# Shaping a minibinder for TusB

TusB is a small subunit of a bacterial sulfurtransferase complex. The site on it includes a helix near the start of the chain, the loop that follows, and the C-terminal strand. Every structure here is a computed model, and every effect on binding is predicted rather than measured.

Target sequence: MTLIVVKKSPENGISNRLLKVALPSDTILLVQDGVLFAMDKDLESKVTQGVKLVALKEDFLARGFSEADSSIPLVDYNGWVELLEQNDKVIS

Starting binder, 80 residues: MEITVEVKEKKDGTAVLYIYKSRGASKPLFEIPFKDKKSAEHFKISLERFLNDEDDDDEPFTLEIHFMKNGKLEIAIIEN

Here is the predicted structure of the unmutated complex.
Amino acid sequence: MTLIVVKKSPENGISNRLLKVALPSDTILLVQDGVLFAMDKDLESKVTQGVKLVALKEDFLARGFSEADSSIPLVDYNGWVELLEQNDKVIS
Amino acid sequence: MEITVEVKEKKDGTAVLYIYKSRGASKPLFEIPFKDKKSAEHFKISLERFLNDEDDDDEPFTLEIHFMKNGKLEIAIIEN
Repeated sequence: MTLIVVKKSPENGISNRLLKVALPSDTILLVQDGVLFAMDKDLESKVTQGVKLVALKEDFLARGFSEADSSIPLVDYNGWVELLEQNDKVIS
Repeated sequence: MEITVEVKEKKDGTAVLYIYKSRGASKPLFEIPFKDKKSAEHFKISLERFLNDEDDDDEPFTLEIHFMKNGKLEIAIIEN
């Protein structure tokens, strides 16, 4: 299982390219400006079926959004630590 | 120049993932050990999806390979 960490906004070509990297059972974690992807209601249709999508709550809220604005689950820093422990590979 | 990725399984059941600077290169840029072939192939597919994205964005990037404590691997993609 691989954890894919996306840091740049949806307008960044590298960030969009990273979404395509995830395989079934992999997890995409959106952090920093990457949390802007969570505003896209069609985000799940842009990734391979079976990929888990989460965004860092601290970064999402820091940008002025409410938790209800997110199209995907939010995790806190403890959740990020758990993801790092559960995955033997990280792509960022 | 086209970066290529290959996996070779060893006799002991472990595997090595090789990253080459170009097709046909005689020496790899990186040799990354994996516990088994399944793990290496999983990672090869992910790298190939990134490297062979057919969208026309040729944005430059740098690959950094980091071996973490406890044997975890990080591939950092740095925008240039």

In the starting model, the binder's first helix lies against target residues Ile14 to Asp26, while its fifth strand pairs with the target's Asp88 to Ser92. Each step applies one or more swaps to the running best.

## The loop and the paired strand

Q: What does F34Y+D55E+D57L do, changing the binder's third strand and the loop after its helix?

A: The set is predicted to be harmless, and the starting design remains the running best. Tyr34 rests against target Lys89 as Phe34 did. Glu55 trades Asp55's salt bridge with target Lys20 for a backbone hydrogen bond to Arg17. Asp57 only grazed target Arg17, whereas Leu57 covers Gly13, Ile14 and Arg17. Gains and losses may cancel.

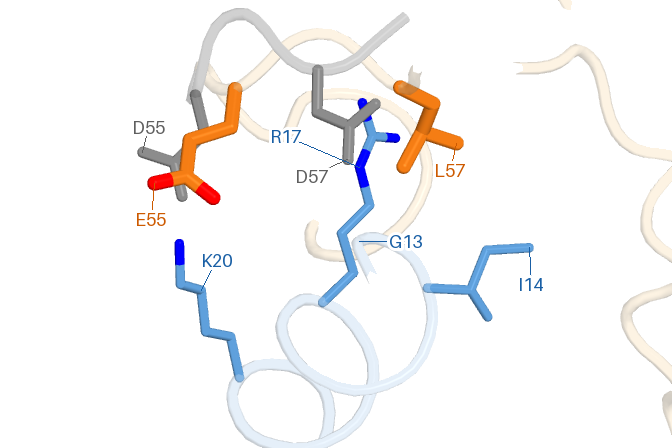
D57L and D55E near target Gly13, Ile14, Arg17 and Lys20, with old side chains gray, new ones orange and target residues blue. These views use one predicted model apiece and draw its polar contacts as dashes; some don't hold up in repeat predictions, and the text doesn't count them.

Q: How does L73V fare in the binder's fifth strand?

A: It brings a large predicted gain and becomes the running best. Val73 keeps leucine's backbone hydrogen bonds to target Asp88 and Val90, and adds contact with Lys89. Binder Ile32 and Pro33 now reach Lys89 too, and His42 settles against target Asp26, although binder Lys72 loses its hydrogen bond to the target's Glu85 backbone. Valine is compact and favors strands, so it may let the surrounding binder close around Lys89.

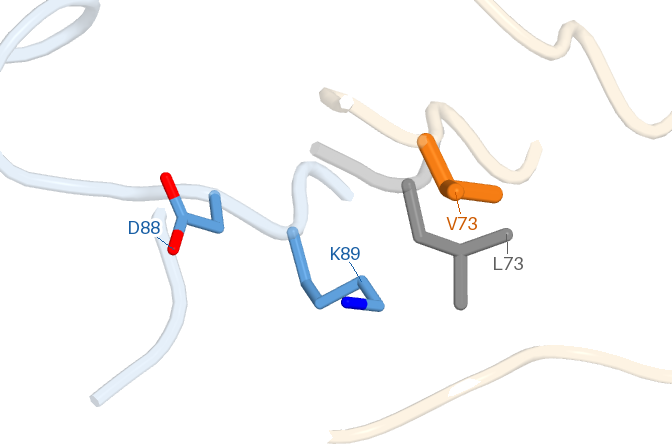
L73V beside target Asp88 and Lys89.

Q: What about D55E alone, in the loop?

A: The prediction is level, so Asp55 stays. Both acids form a salt bridge with target Lys20, suggesting that this flexible lysine can meet a negative charge at either length.

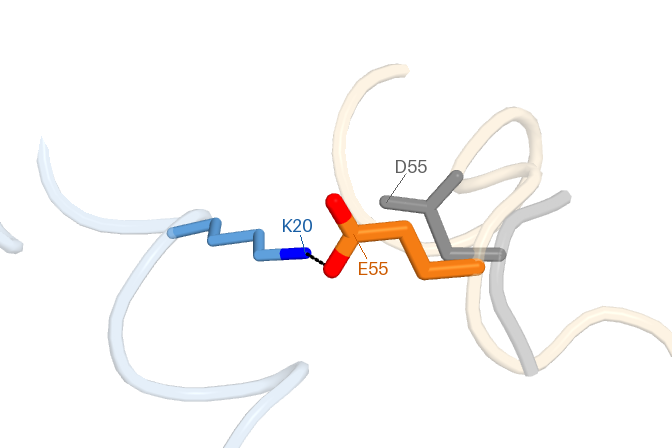
D55E with target Lys20.

Q: What happens with D57S, further along the loop?

A: This swap is predicted to be harmless and is not kept. Asp57 brushes target Arg17, and Ser57 only skims Gly13 and Arg17. So loosely engaged a position probably has little to lose with its charge.

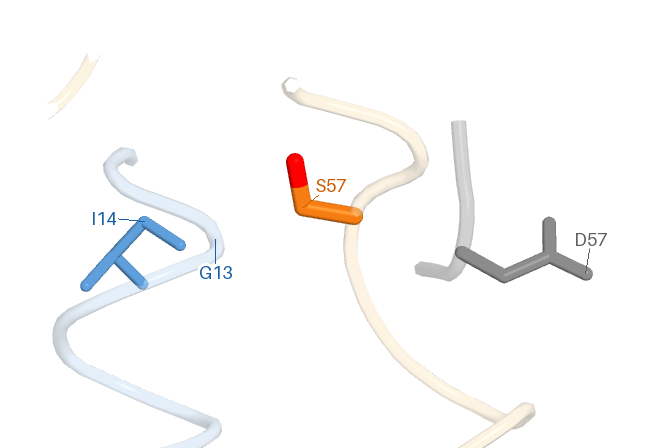
D57S near target Gly13 and Ile14, with the old binder overlaid on the new pose.

Q: Back on the fifth strand, what does I75V do?

A: It comes out ahead in the prediction and joins the running best. Isoleucine and valine make the same backbone hydrogen bonds to target Val90 and Ser92, so the contacts do not explain the gain. One possibility is that a side chain shorter by one carbon fits more easily where the strands meet.

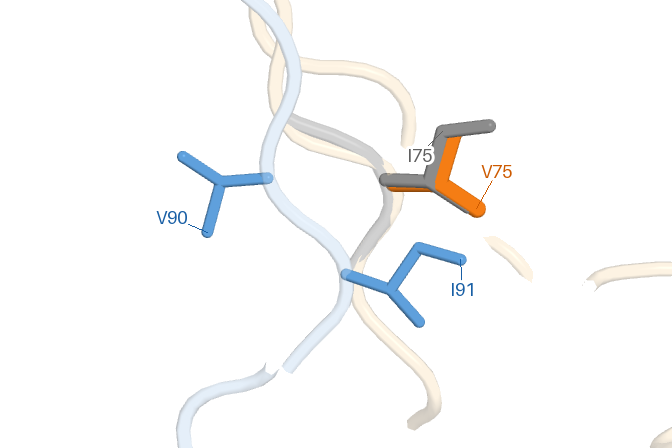
I75V alongside target Val90 and Ile91.

Q: How does F43W+V73R+E79N fare, spanning the binder's helix and fifth strand?

A: The result is a large predicted loss, and the swaps are dropped. Trp43 retains phenylalanine's contacts with target Thr2, Lys89 and Ile91, adding a hydrogen bond to Thr2. Arg73, however, loses valine's strand pairing, and Asn79 gives up glutamate's links to target Lys8, Asn12 and Ile14. The binder shifts, with its Glu64 now pairing with target Ser92. A long, positive arginine near Lys89 is a plausible cause, but no swap is tested alone.

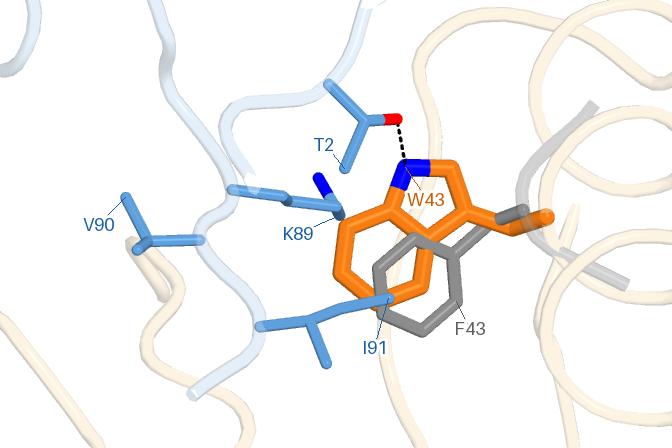
F43W among target Thr2, Lys89, Val90 and Ile91.

## The edges of the interface

Q: What does the loop swap D55E do with Val75 now in place?

A: Predicted binding is essentially unchanged, and Asp55 is retained. The salt bridge to target Lys20 survives, so the extra carbon seems to add nothing.

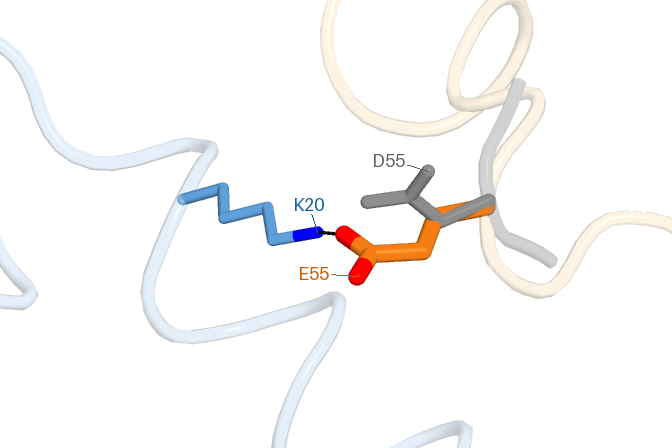
D55E facing target Lys20.

Q: What about E59L, in the same loop?

A: It comes out even in the prediction and is set aside. Glu59 already leans on target Ile14, and Leu59 extends that contact to Gly13. Leucine suits a nonpolar surface, but the added coverage makes no clear difference here.

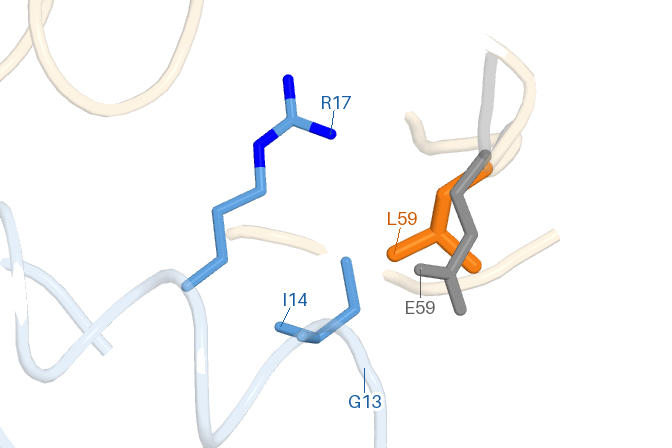
E59L near target Gly13, Ile14 and Arg17.

Q: How does E79Q fare near the binder's C-terminus?

A: The swap is predicted to be harmless, and Glu79 stays. Glutamine preserves the hydrogen bond to target Asn12 and the contact with Ile14, but loses the salt bridge to Lys8. That charge pair appears dispensable, perhaps because water competes for it.

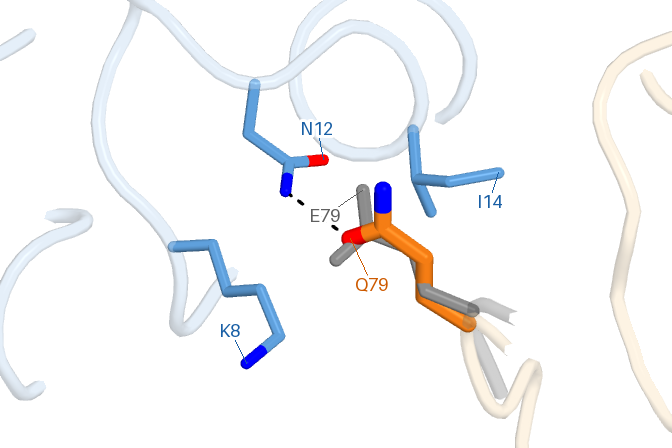
E79Q with target Lys8, Asn12 and Ile14.

Q: What does K21S do in an earlier binder loop?

A: There is no predicted gain or loss, and the running best stands. Neither lysine nor serine makes lasting contact with TusB, which probably explains the indifference.

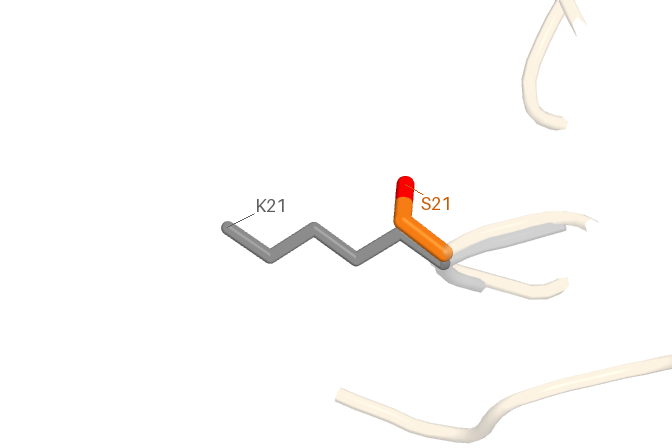
K21S, with no target residue close enough to draw.

Q: And E74Q, in the middle of the fifth strand?

A: This is neutral in the prediction and is not carried forward. Glutamine, like glutamate, lies against target Val90 and hydrogen bonds to Ser92. Shape and polarity seem sufficient without the charge.

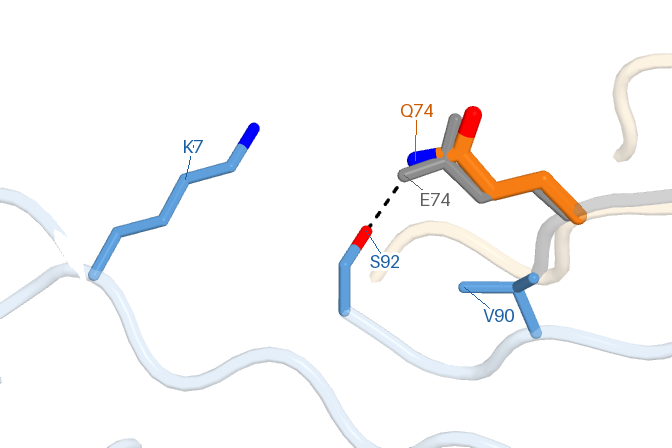
E74Q beside target Lys7, Val90 and Ser92.

## The helix and its surroundings

Q: What comes of H42F+F43Y+F61A, in the binder's helix and fourth strand?

A: The combination falls far behind in the prediction and is discarded. No reliable bound arrangement emerges, so the new contacts are unknown. Previously, His42 touched target Leu23 and hydrogen bonded to Asp26, Phe43 sat against Thr2, Lys89 and Ile91, and Phe61 only grazed Ile14 and Arg17. Phe42 cannot make that hydrogen bond, Tyr43 adds a hydroxyl, and Ala61 may leave a cavity in the binder. Any of these could contribute.

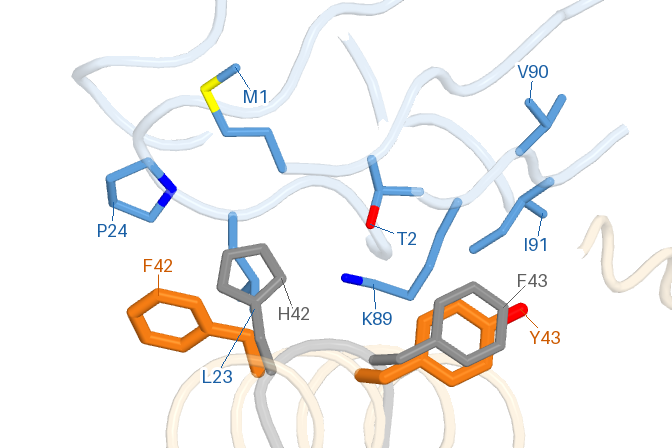
F43Y and H42F near target Thr2, Leu23, Lys89 and Ile91.

Q: How about P33Y+F61M+A76H, across the binder's third, fourth and fifth strands?

A: These are predicted to be very harmful together and are not kept. The model cannot place the binder with confidence. Pro33 had a backbone hydrogen bond to target Lys89, Phe61 lightly touched Ile14 and Arg17, and Ala76 skimmed Ser92. Bulkier residues at 33 and 76 might crowd the strands. Both this step and the previous one replace Phe61, hinting at a structural role without establishing it.

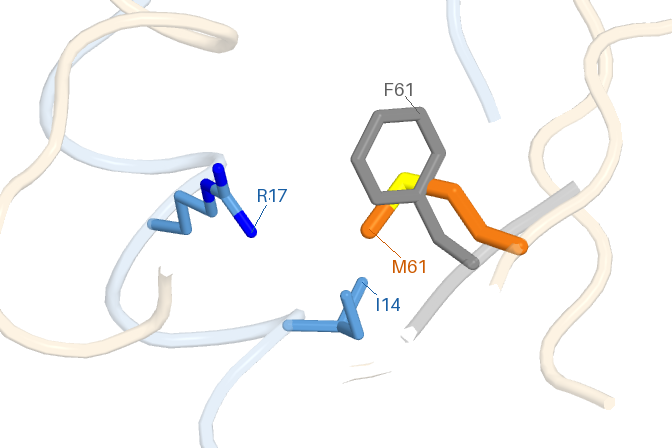
F61M near target Ile14 and Arg17.

Q: What does M1G+E59L+P60E do, at the binder's N-terminus and in the loop after its helix?

A: A predicted gain makes this the running best, with all three swaps kept. Where Glu59 met only target Ile14, Leu59 covers Gly13, Ile14 and Arg17. Positions 1 and 60 have no persistent target contact before or after. E59L alone was neutral, so leucine cannot take sole credit. Removing the rigid proline may let the loop seat it better, though an effect of M1G cannot be excluded.

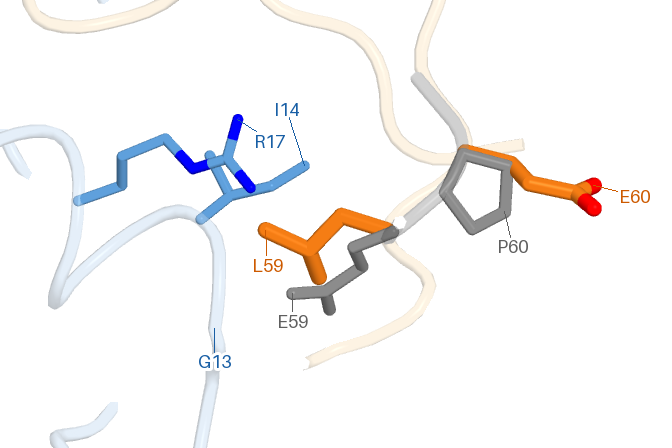
E59L and P60E by target Gly13, Ile14 and Arg17.

## The strand pair and the helix face

Q: What happens with V75T in the fifth strand?

A: It finishes about level in the prediction, so Val75 stays. Threonine resembles valine in shape but carries a hydroxyl, and Thr75 loses the pairing with target Val90 and Ser92. The binder moves so that its His66 and Glu64 pair with those residues instead. This alternative arrangement may compensate, a reminder that similar outcomes can hide different interfaces.

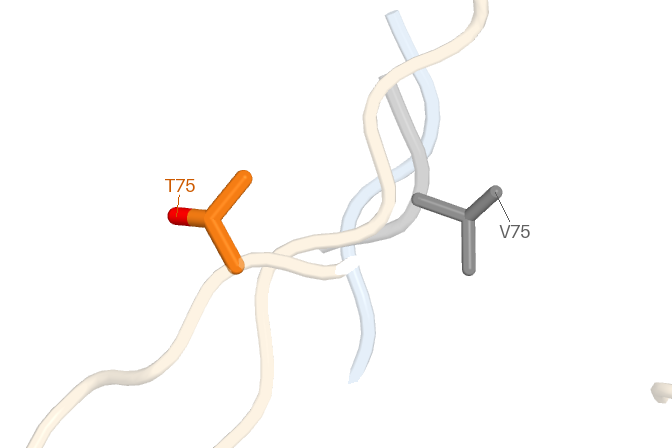
V75T, with the old binder overlaid on the new pose and no target residue near enough to draw.

Q: How does F50Y fare in the binder's helix?

A: It comes out behind in the prediction, and Phe50 is retained. Phenylalanine nestles against target Ile14, Arg17, Leu18 and Val21. Tyrosine keeps most of this, including the backbone hydrogen bond to Arg17, but loses Ile14, while binder Leu59 loses contact with Arg17. The hydroxyl probably fits poorly in this largely nonpolar patch.

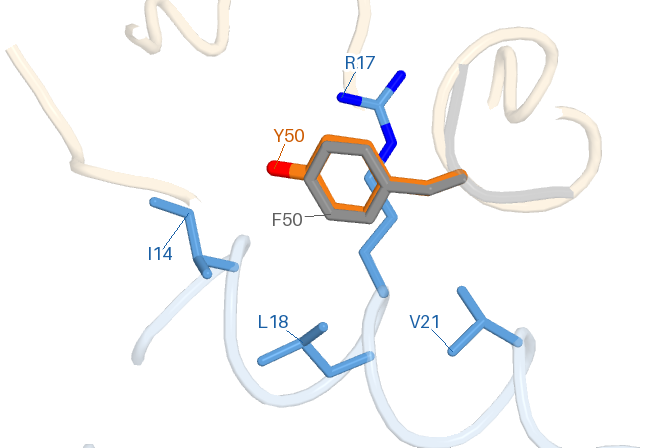
F50Y among target Ile14, Arg17, Leu18 and Val21.

## What TusB asks of a binder

The overall best carries M1G+E59L+P60E+L73V+I75V. It comes out far ahead of the start in the prediction, with a confidently modelled interface.

Final binder: GEITVEVKEKKDGTAVLYIYKSRGASKPLFEIPFKDKKSAEHFKISLERFLNDEDDDDLEFTLEIHFMKNGKVEVAIIEN

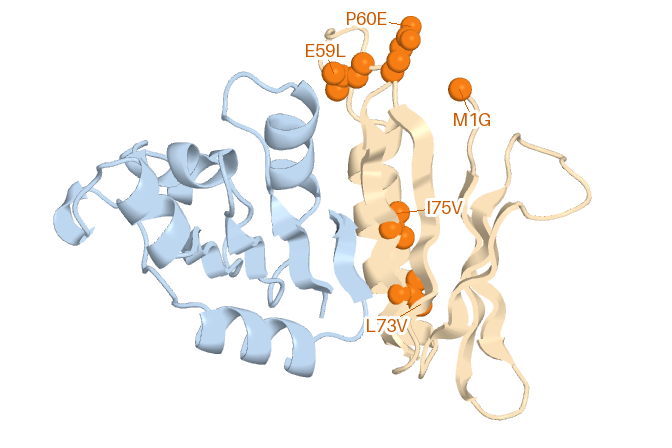
The final complex, with the target pale blue, the binder pale orange and side chains that differ from the start as orange spheres.

The predictions favor a binder strand that pairs with target Asp88, Val90 and Ser92, with compact, nonpolar valines at binder positions 73 and 75. Around it, binder Ile32, Phe34 and Phe43 gather against target Lys89.

On the target's helix, they favor a plain aromatic ring at binder position 50, with Leu59 and Glu60 together in the nearby loop. Binder His42, Ser46 and Arg49 supply hydrogen bonds along the target's Lys20 to Asp26 stretch, though their individual worth is untested. The edges are more forgiving: either acid serves at binder position 55, and glutamine can replace glutamate at 74 or 79.

The predictions argue against tyrosine at binder position 50, and threonine at 75 alters the modelled pairing for no gain. They also suggest caution with arginine at 73, changes to His42 or Phe43, bulk at 33 or 76, and replacing Phe61, although those predicted losses come only from combined swaps.